The surface this binder covers is mostly helical, a strip of nonpolar side chains with charged and polar groups along its edges. It belongs to a GAF domain-containing protein from Deinococcus.

Target sequence: MTHNPALARERRVALVRDLGILDTPPEQSFDLVAQGLARVYQVPVAMVTFLDQDRQFIKAVAGTDARHRPLTETFCQHTLSSDSVLVIPDLIEDDRGQHHPLVTGPPHVRFYAGAPILVDGVHVGTLCIFDLMPRTLSPQQVDGLAQLARMVAITVQARRYGPAILLEAPRSTAKQNPDR

Starting minibinder, 64 residues: MAEKLIEELRELIEIIKRNDDNKEFRKIYLEILMAIFSELFRRLSGDESDELIELYNEFEEILR

Every structure and outcome here expresses a computed view of the interface, and none is a laboratory measurement.

The binder has three helices. The first lies along the target from Arg150 to Tyr161. The second spans two stretches of the target, one around Val40 and the other around Met151, and ends near Ala158. The third makes no steady contact. Each trial applies one or more swaps to the incumbent, the best design so far, which at first is the starting sequence.

Imagine a binder that differs from the incumbent only by glutamate 31 to phenylalanine. How does its affinity compare?

Prediction: Lower, so the incumbent stays. Glu31, on the second helix, forms a salt bridge with the target's Arg39. Phenylalanine has no charge to offer that arginine and finds no lasting partner, and the binder shifts on the target. The missing charge pair is a plausible cause.

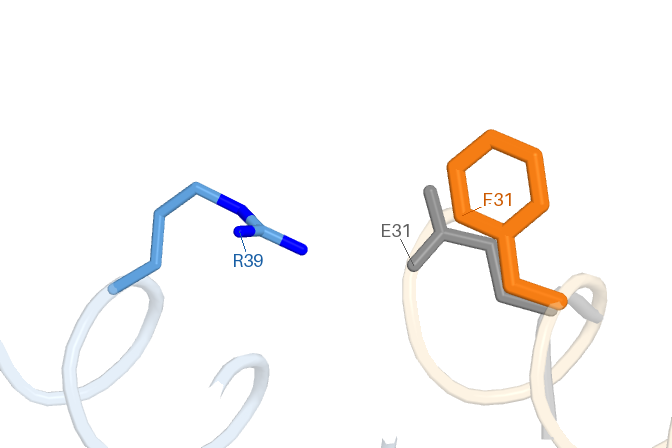
Glutamate 31 to phenylalanine beside the target's Arg39, with the old side chain gray, the new one orange and the target blue. Here and below, any dashes link polar atoms that lie close in one sampled model; the text goes by what most predictions agree on, which may be fewer bonds.

Is the interaction likely to be reinforced by swapping arginine 43 to tyrosine?

Prediction: No, likely undermined severely. Arg43 ends the second helix and rests against the target's Ala158. With tyrosine there, the binder cannot be placed reliably. A rigid ring may be a poor substitute for a long, flexible, positive side chain.

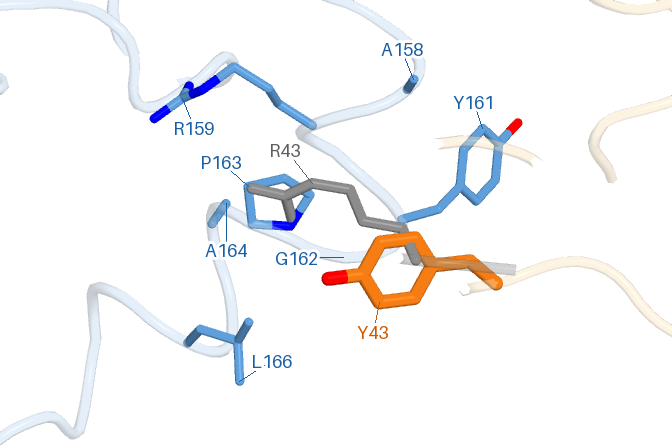
Arginine 43 to tyrosine, near the target's Ala158, Tyr161 and Gly162.

Do leucine 9 to arginine, phenylalanine 25 to histidine, phenylalanine 41 to methionine and arginine 42 to isoleucine together make a better binder?

Prediction: No, a far worse one. In the incumbent, Leu9 meets the target's Ile154, and Phe25 meets its Val40, Tyr41 and Gln141. The binder's Phe41 has no regular partner, while Arg42 grazes the target's Pro163. The variant has no dependable bound position. Making nonpolar contacts polar may be the trouble, but this trial cannot separate the swaps.

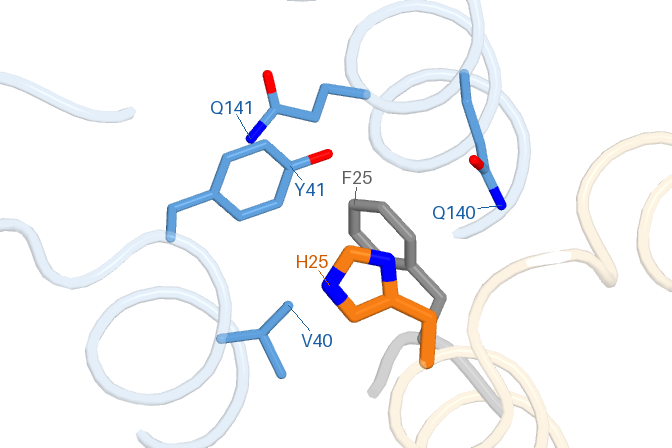
Phenylalanine 25 to histidine, overlaid on the earlier pose beside the target's Val40, Tyr41 and Gln141.

Suppose the only swap is alanine 35 to leucine. Where does affinity stand?

Prediction: Roughly unchanged, and the incumbent is retained. Ala35, midway along the second helix, just brushes the target's Ser29 and Leu32. Leucine sits against both, and the binder's Ile36 also reaches the target's Ile154. There seems to be room for a larger side chain, yet the added contact brings no clear benefit.

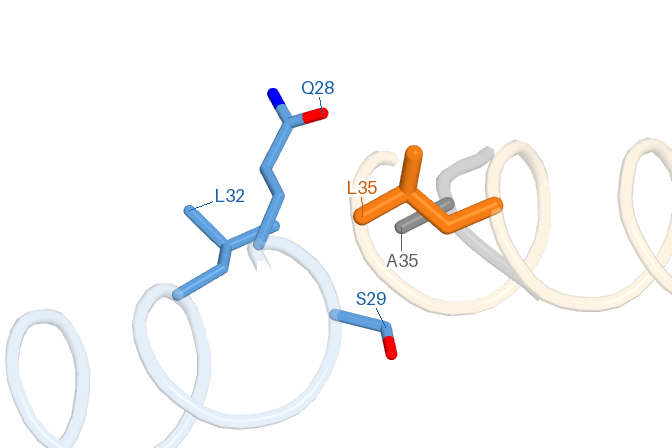
Alanine 35 to leucine, with the target's Gln28, Ser29 and Leu32.

Is tyrosine 56 to proline likely to strengthen the interaction?

Prediction: No, likely to weaken it. Neither residue engages the target from this spot on the third helix. Elsewhere, the binder's Phe25 loses the target's Tyr41, and Tyr29 loses its hydrogen bond to the target's Gln147, although Ile36 and Arg43 pick up the target's Ile154 and Arg159, respectively. Proline interrupts a helix's backbone hydrogen bonding, so it may disturb the fold that supports the interface.

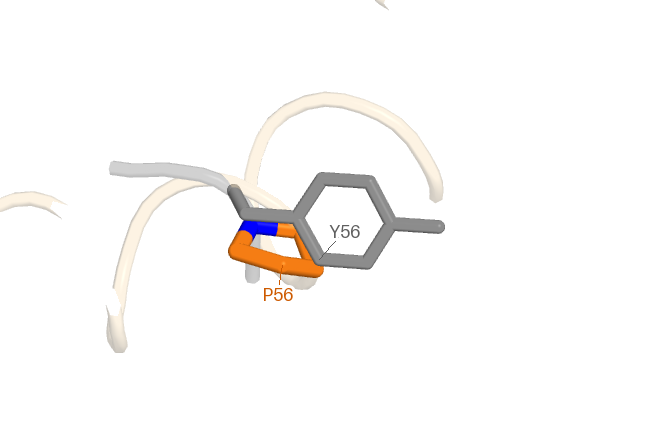
Tyrosine 56 to proline, with the old binder laid onto the new pose and no target residue near enough to draw.

Does leucine 9 to glutamine, on its own, improve the binder?

Prediction: No, it makes a far worse one. Leu9, on the first helix, lies against the target's Ile154, and with glutamine no convincing complex emerges. Glutamine is similar in size, but its amide needs hydrogen-bond partners that an isoleucine side chain cannot supply. A need for nonpolar character here would also fit the earlier trial that included arginine at this position.

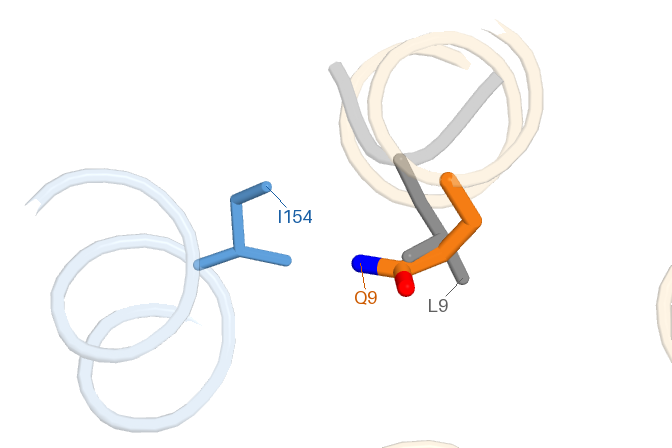
Leucine 9 to glutamine, next to the target's Ile154.

Picture the incumbent with just arginine 43 to isoleucine. How does affinity compare?

Prediction: Lower than the incumbent's. Isoleucine keeps the contact with the target's Ala158 and adds its Tyr161 and Gly162. However, the binder's Ala2 parts from the target's Tyr161, Leu5 from its Ile154, and Tyr29 no longer hydrogen-bonds to its Gln147. The local gain appears to come at the expense of fit elsewhere.

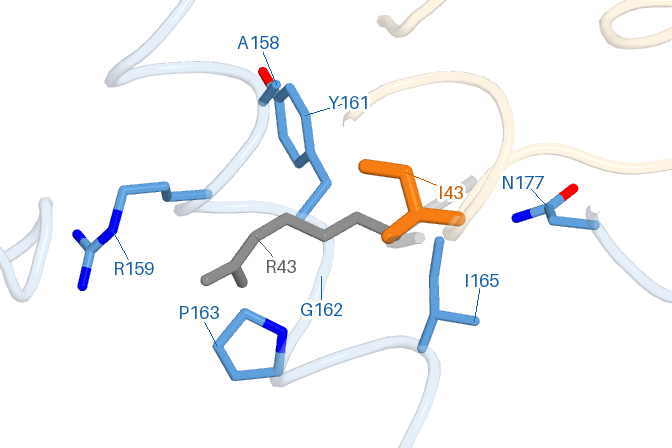
Arginine 43 to isoleucine, among the target's Ala158, Tyr161 and Gly162.

Should we expect glutamate 31 to glycine to reinforce the interaction?

Prediction: No, it is likely undermined. Glycine removes the side chain that pairs with the target's Arg39, and the binder's placement becomes uncertain. As with phenylalanine, the lost charge may matter, and glycine's flexibility may also loosen the second helix.

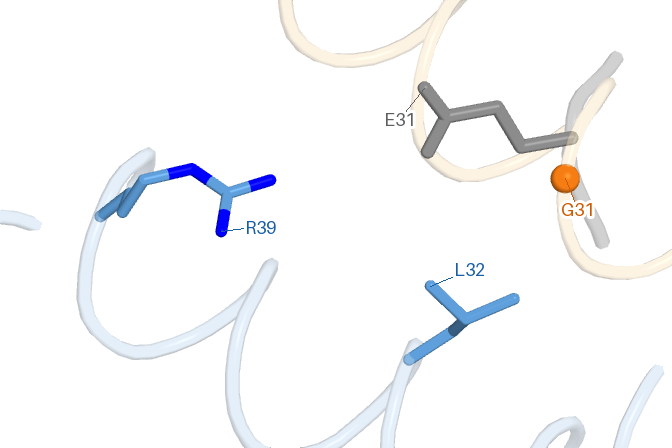
Glutamate 31 to glycine, with the target's Leu32 and Arg39.

Does arginine 43 to glutamate give a better binder?

Prediction: No, a much worse one. The side chain that lies on the target's Ala158 becomes shorter and opposite in charge, and no trustworthy arrangement is found. Charge reversal may contribute, but it is unlikely to be the whole explanation, since the neutral replacements also fall behind.

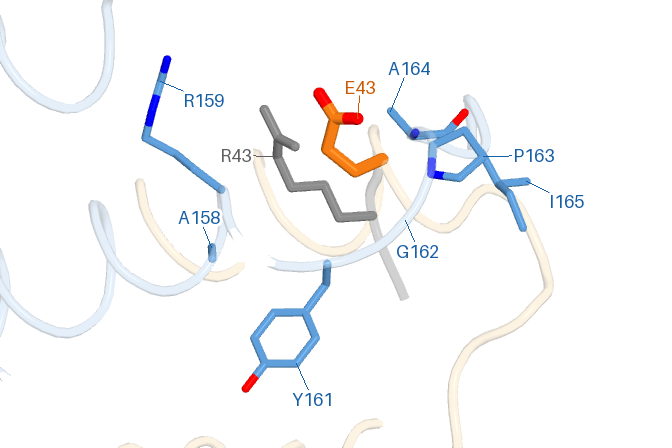
Arginine 43 to glutamate, overlaid on the earlier pose near the target's Ala158, Arg159 and Tyr161.

Consider a version with alanine 2 to asparagine, glutamate 8 to histidine, glutamate 11 to asparagine and isoleucine 53 to glutamate. What happens to affinity?

Prediction: It falls far below the incumbent's. On the first helix, Ala2 touches the target's Tyr161, Glu8 leans on its Ile154, and Glu11 skims its Arg150. Ile53, on the third helix, has no steady target contact. The variant cannot be positioned with confidence. Removing negative charge near Arg150 could hurt, though no single swap can be blamed.

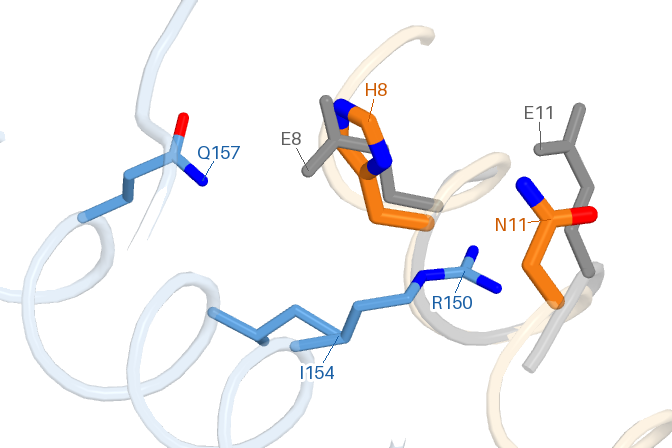
Glutamate 8 to histidine and glutamate 11 to asparagine, overlaid on the earlier pose by the target's Arg150, Ile154 and Gln157.

Is the interaction likely to gain from arginine 43 to threonine?

Prediction: No, likely to suffer greatly. Arginine's contact with the target's Ala158 gives way to a complex too uncertain to read. Threonine is short and branches close to the backbone, which helices tend to disfavor. With aromatic, aliphatic, acidic and small polar replacements all losing, arginine's combination of reach and polar tip seems to matter.

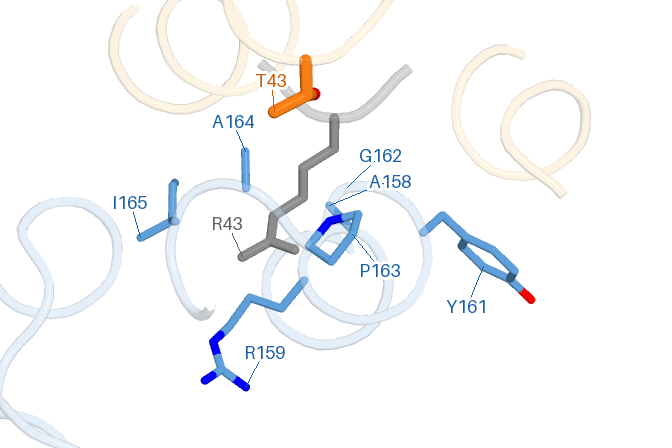
Arginine 43 to threonine, beside the target's Ala158, Gly162 and Pro163.

Does leucine 40 to glutamine make this a better binder?

Prediction: No, a far worse one. The binder's Leu40, late in the second helix, covers the target's Ala158, while the glutamine variant has no well-defined pose. Alanine's side chain is only a methyl group, so an amide placed against it would probably give up water and get little in return.

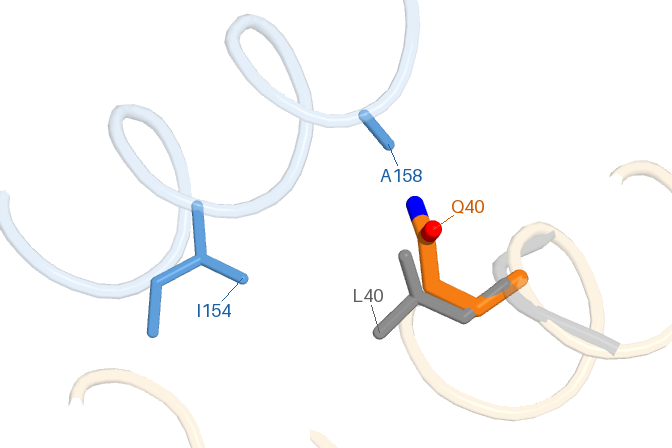
Leucine 40 to glutamine, overlaid on the earlier pose with the target's Ile154 and Ala158.

Imagine swapping only isoleucine 36 to arginine. How does affinity compare with the incumbent's?

Prediction: Much lower. Ile36, on the second helix, presses against the target's Met151 in the middle of the nonpolar strip. With arginine, no reliable binding arrangement appears. The likely difficulty is burying a long, charged side chain among hydrophobic neighbors. The starting design remains the incumbent.

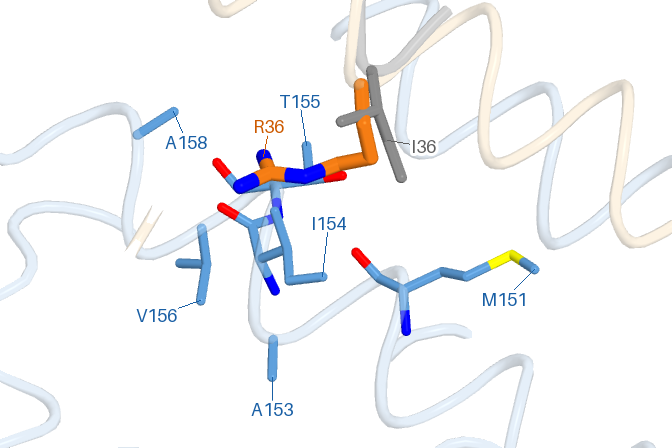
Isoleucine 36 to arginine, overlaid on the earlier pose near the target's Met151, Ile154 and Thr155.

Is the interaction likely to be reinforced by phenylalanine 25 to methionine?

Prediction: Yes, likely reinforced, and this variant becomes the incumbent. Near the start of the second helix, Phe25 contacts the target's Val40, Tyr41 and Gln141. Methionine keeps Val40 and Tyr41 and trades Gln141 for Gly144 and Leu148. Its flexible chain may settle between the target's helices more easily than a flat ring. The binder's Glu24 and Ile36 also gain the target's Val40 and Ile154, respectively. Glu31 loses its salt bridge to the target's Arg39, so that pairing appears dispensable in this setting.

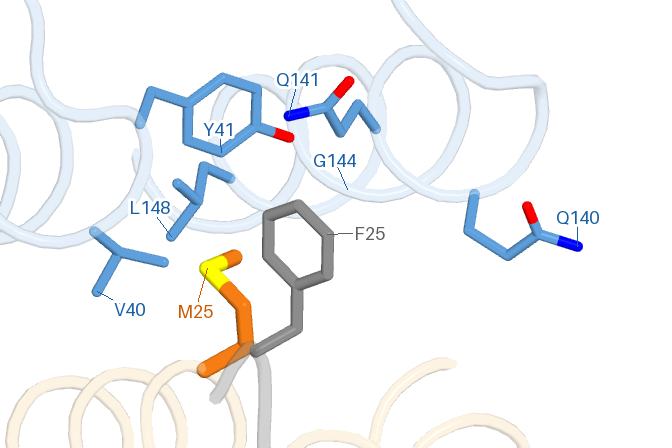
Phenylalanine 25 to methionine, among the target's Val40, Tyr41, Gly144 and Leu148.

With Met25 in place, does isoleucine 28 to leucine make a better binder?

Prediction: Yes, a far better one, and the swap is carried forward. In the incumbent, Ile28 sits one helical turn from Met25, against the target's Gly36 and Val40. Leucine holds both and also reaches its Leu148. Elsewhere, the binder's Glu31 regains its salt bridge with the target's Arg39, Lys4 forms one with the target's Asp120, and Ile32 meets the target's Leu32. Leucine and isoleucine are isomers, so the advantage probably comes from where the chain branches, perhaps helped by leucine's greater preference for helices.

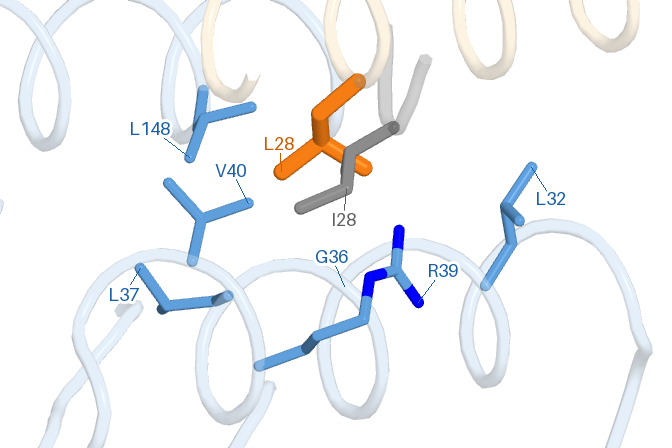
Isoleucine 28 to leucine, with the target's Gly36, Val40 and Leu148.

Suppose the incumbent receives methionine 1 to serine, leucine 5 to aspartate, serine 49 to arginine and isoleucine 53 to glutamate. How does affinity compare?

Prediction: Higher, and all four swaps are kept. Ser1 preserves the backbone hydrogen bond that Met1 makes to the target's Tyr161. On the first helix, Leu5 lies against the target's Ile154, Gln157, Ala158 and Tyr161; aspartate keeps Ile154 and Gln157, leaves Ala158 and hydrogen-bonds to Tyr161. On the third helix, Arg49 lightly touches the target's Pro170 where serine has no partner, and position 53 stays out of contact.

The binder also shifts. Its Glu8 gains a salt bridge with the target's Arg150 and drops a hydrogen bond to Gln157, while its Leu40 and Arg42 reach the target's Tyr161 and Ala164, respectively. The binder's Lys4 and Ile16 lose the target's Asp120 and Met151. Better polar pairing along the edge may explain the gain, but no swap can be credited alone.

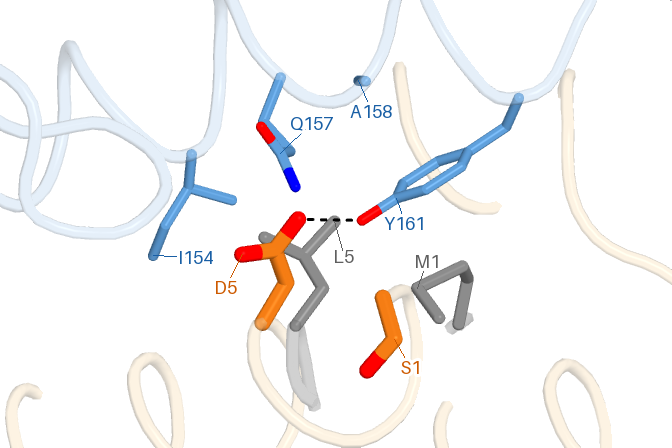
Leucine 5 to aspartate and methionine 1 to serine, beside the target's Ile154, Gln157, Ala158 and Tyr161.

This design is the best overall, and it is predicted to bind far better than the start. It carries Ser1, Asp5, Met25, Leu28, Arg49 and Glu53.

Final sequence: SAEKDIEELRELIEIIKRNDDNKEMRKLYLEILMAIFSELFRRLSGDERDELEELYNEFEEILR

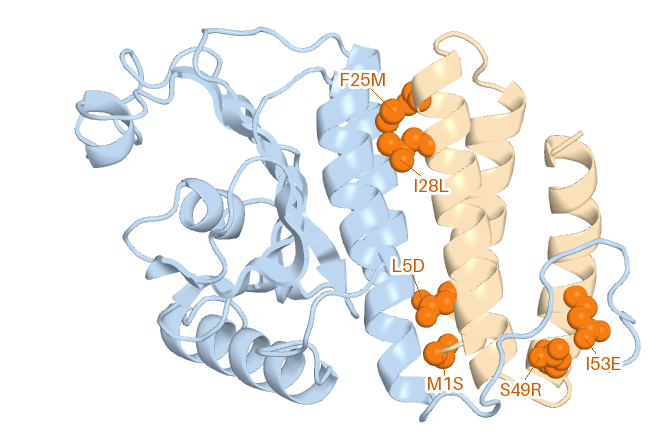
The whole final complex, with the target pale blue, the binder pale orange and the side chains that differ from the start as orange spheres.

What, then, does this target want from a binder? The predictions favor a nonpolar center with well-fitted shapes. The clearest gains come from flexible methionine at binder position 25 and leucine at 28, both against the target's Val40 and Leu148. They also favor hydrophobic side chains at binder positions 9, 36 and 40, which in the final design meet the target's Ile154, Met151 and Tyr161, respectively. The binder's Leu12, Tyr29, Ile32 and Leu33 complete the cover over the target's Met151, though no trial tests them.

At the edges, the predictions favor arginine at binder position 43, which ends up resting on the target's Ala158 and hydrogen-bonding to the backbone of its Gly162. Glutamate is preferred to phenylalanine or glycine at 31, although its salt bridge is absent from the final design. That design also pairs its acidic Glu8 and Glu11 with the target's Arg150, and Asp5 with the target's Tyr161. The changes to avoid, on these predictions, are polar or charged side chains in the nonpolar center, replacements for Arg43, and proline within a supporting helix, even one that lies away from the target.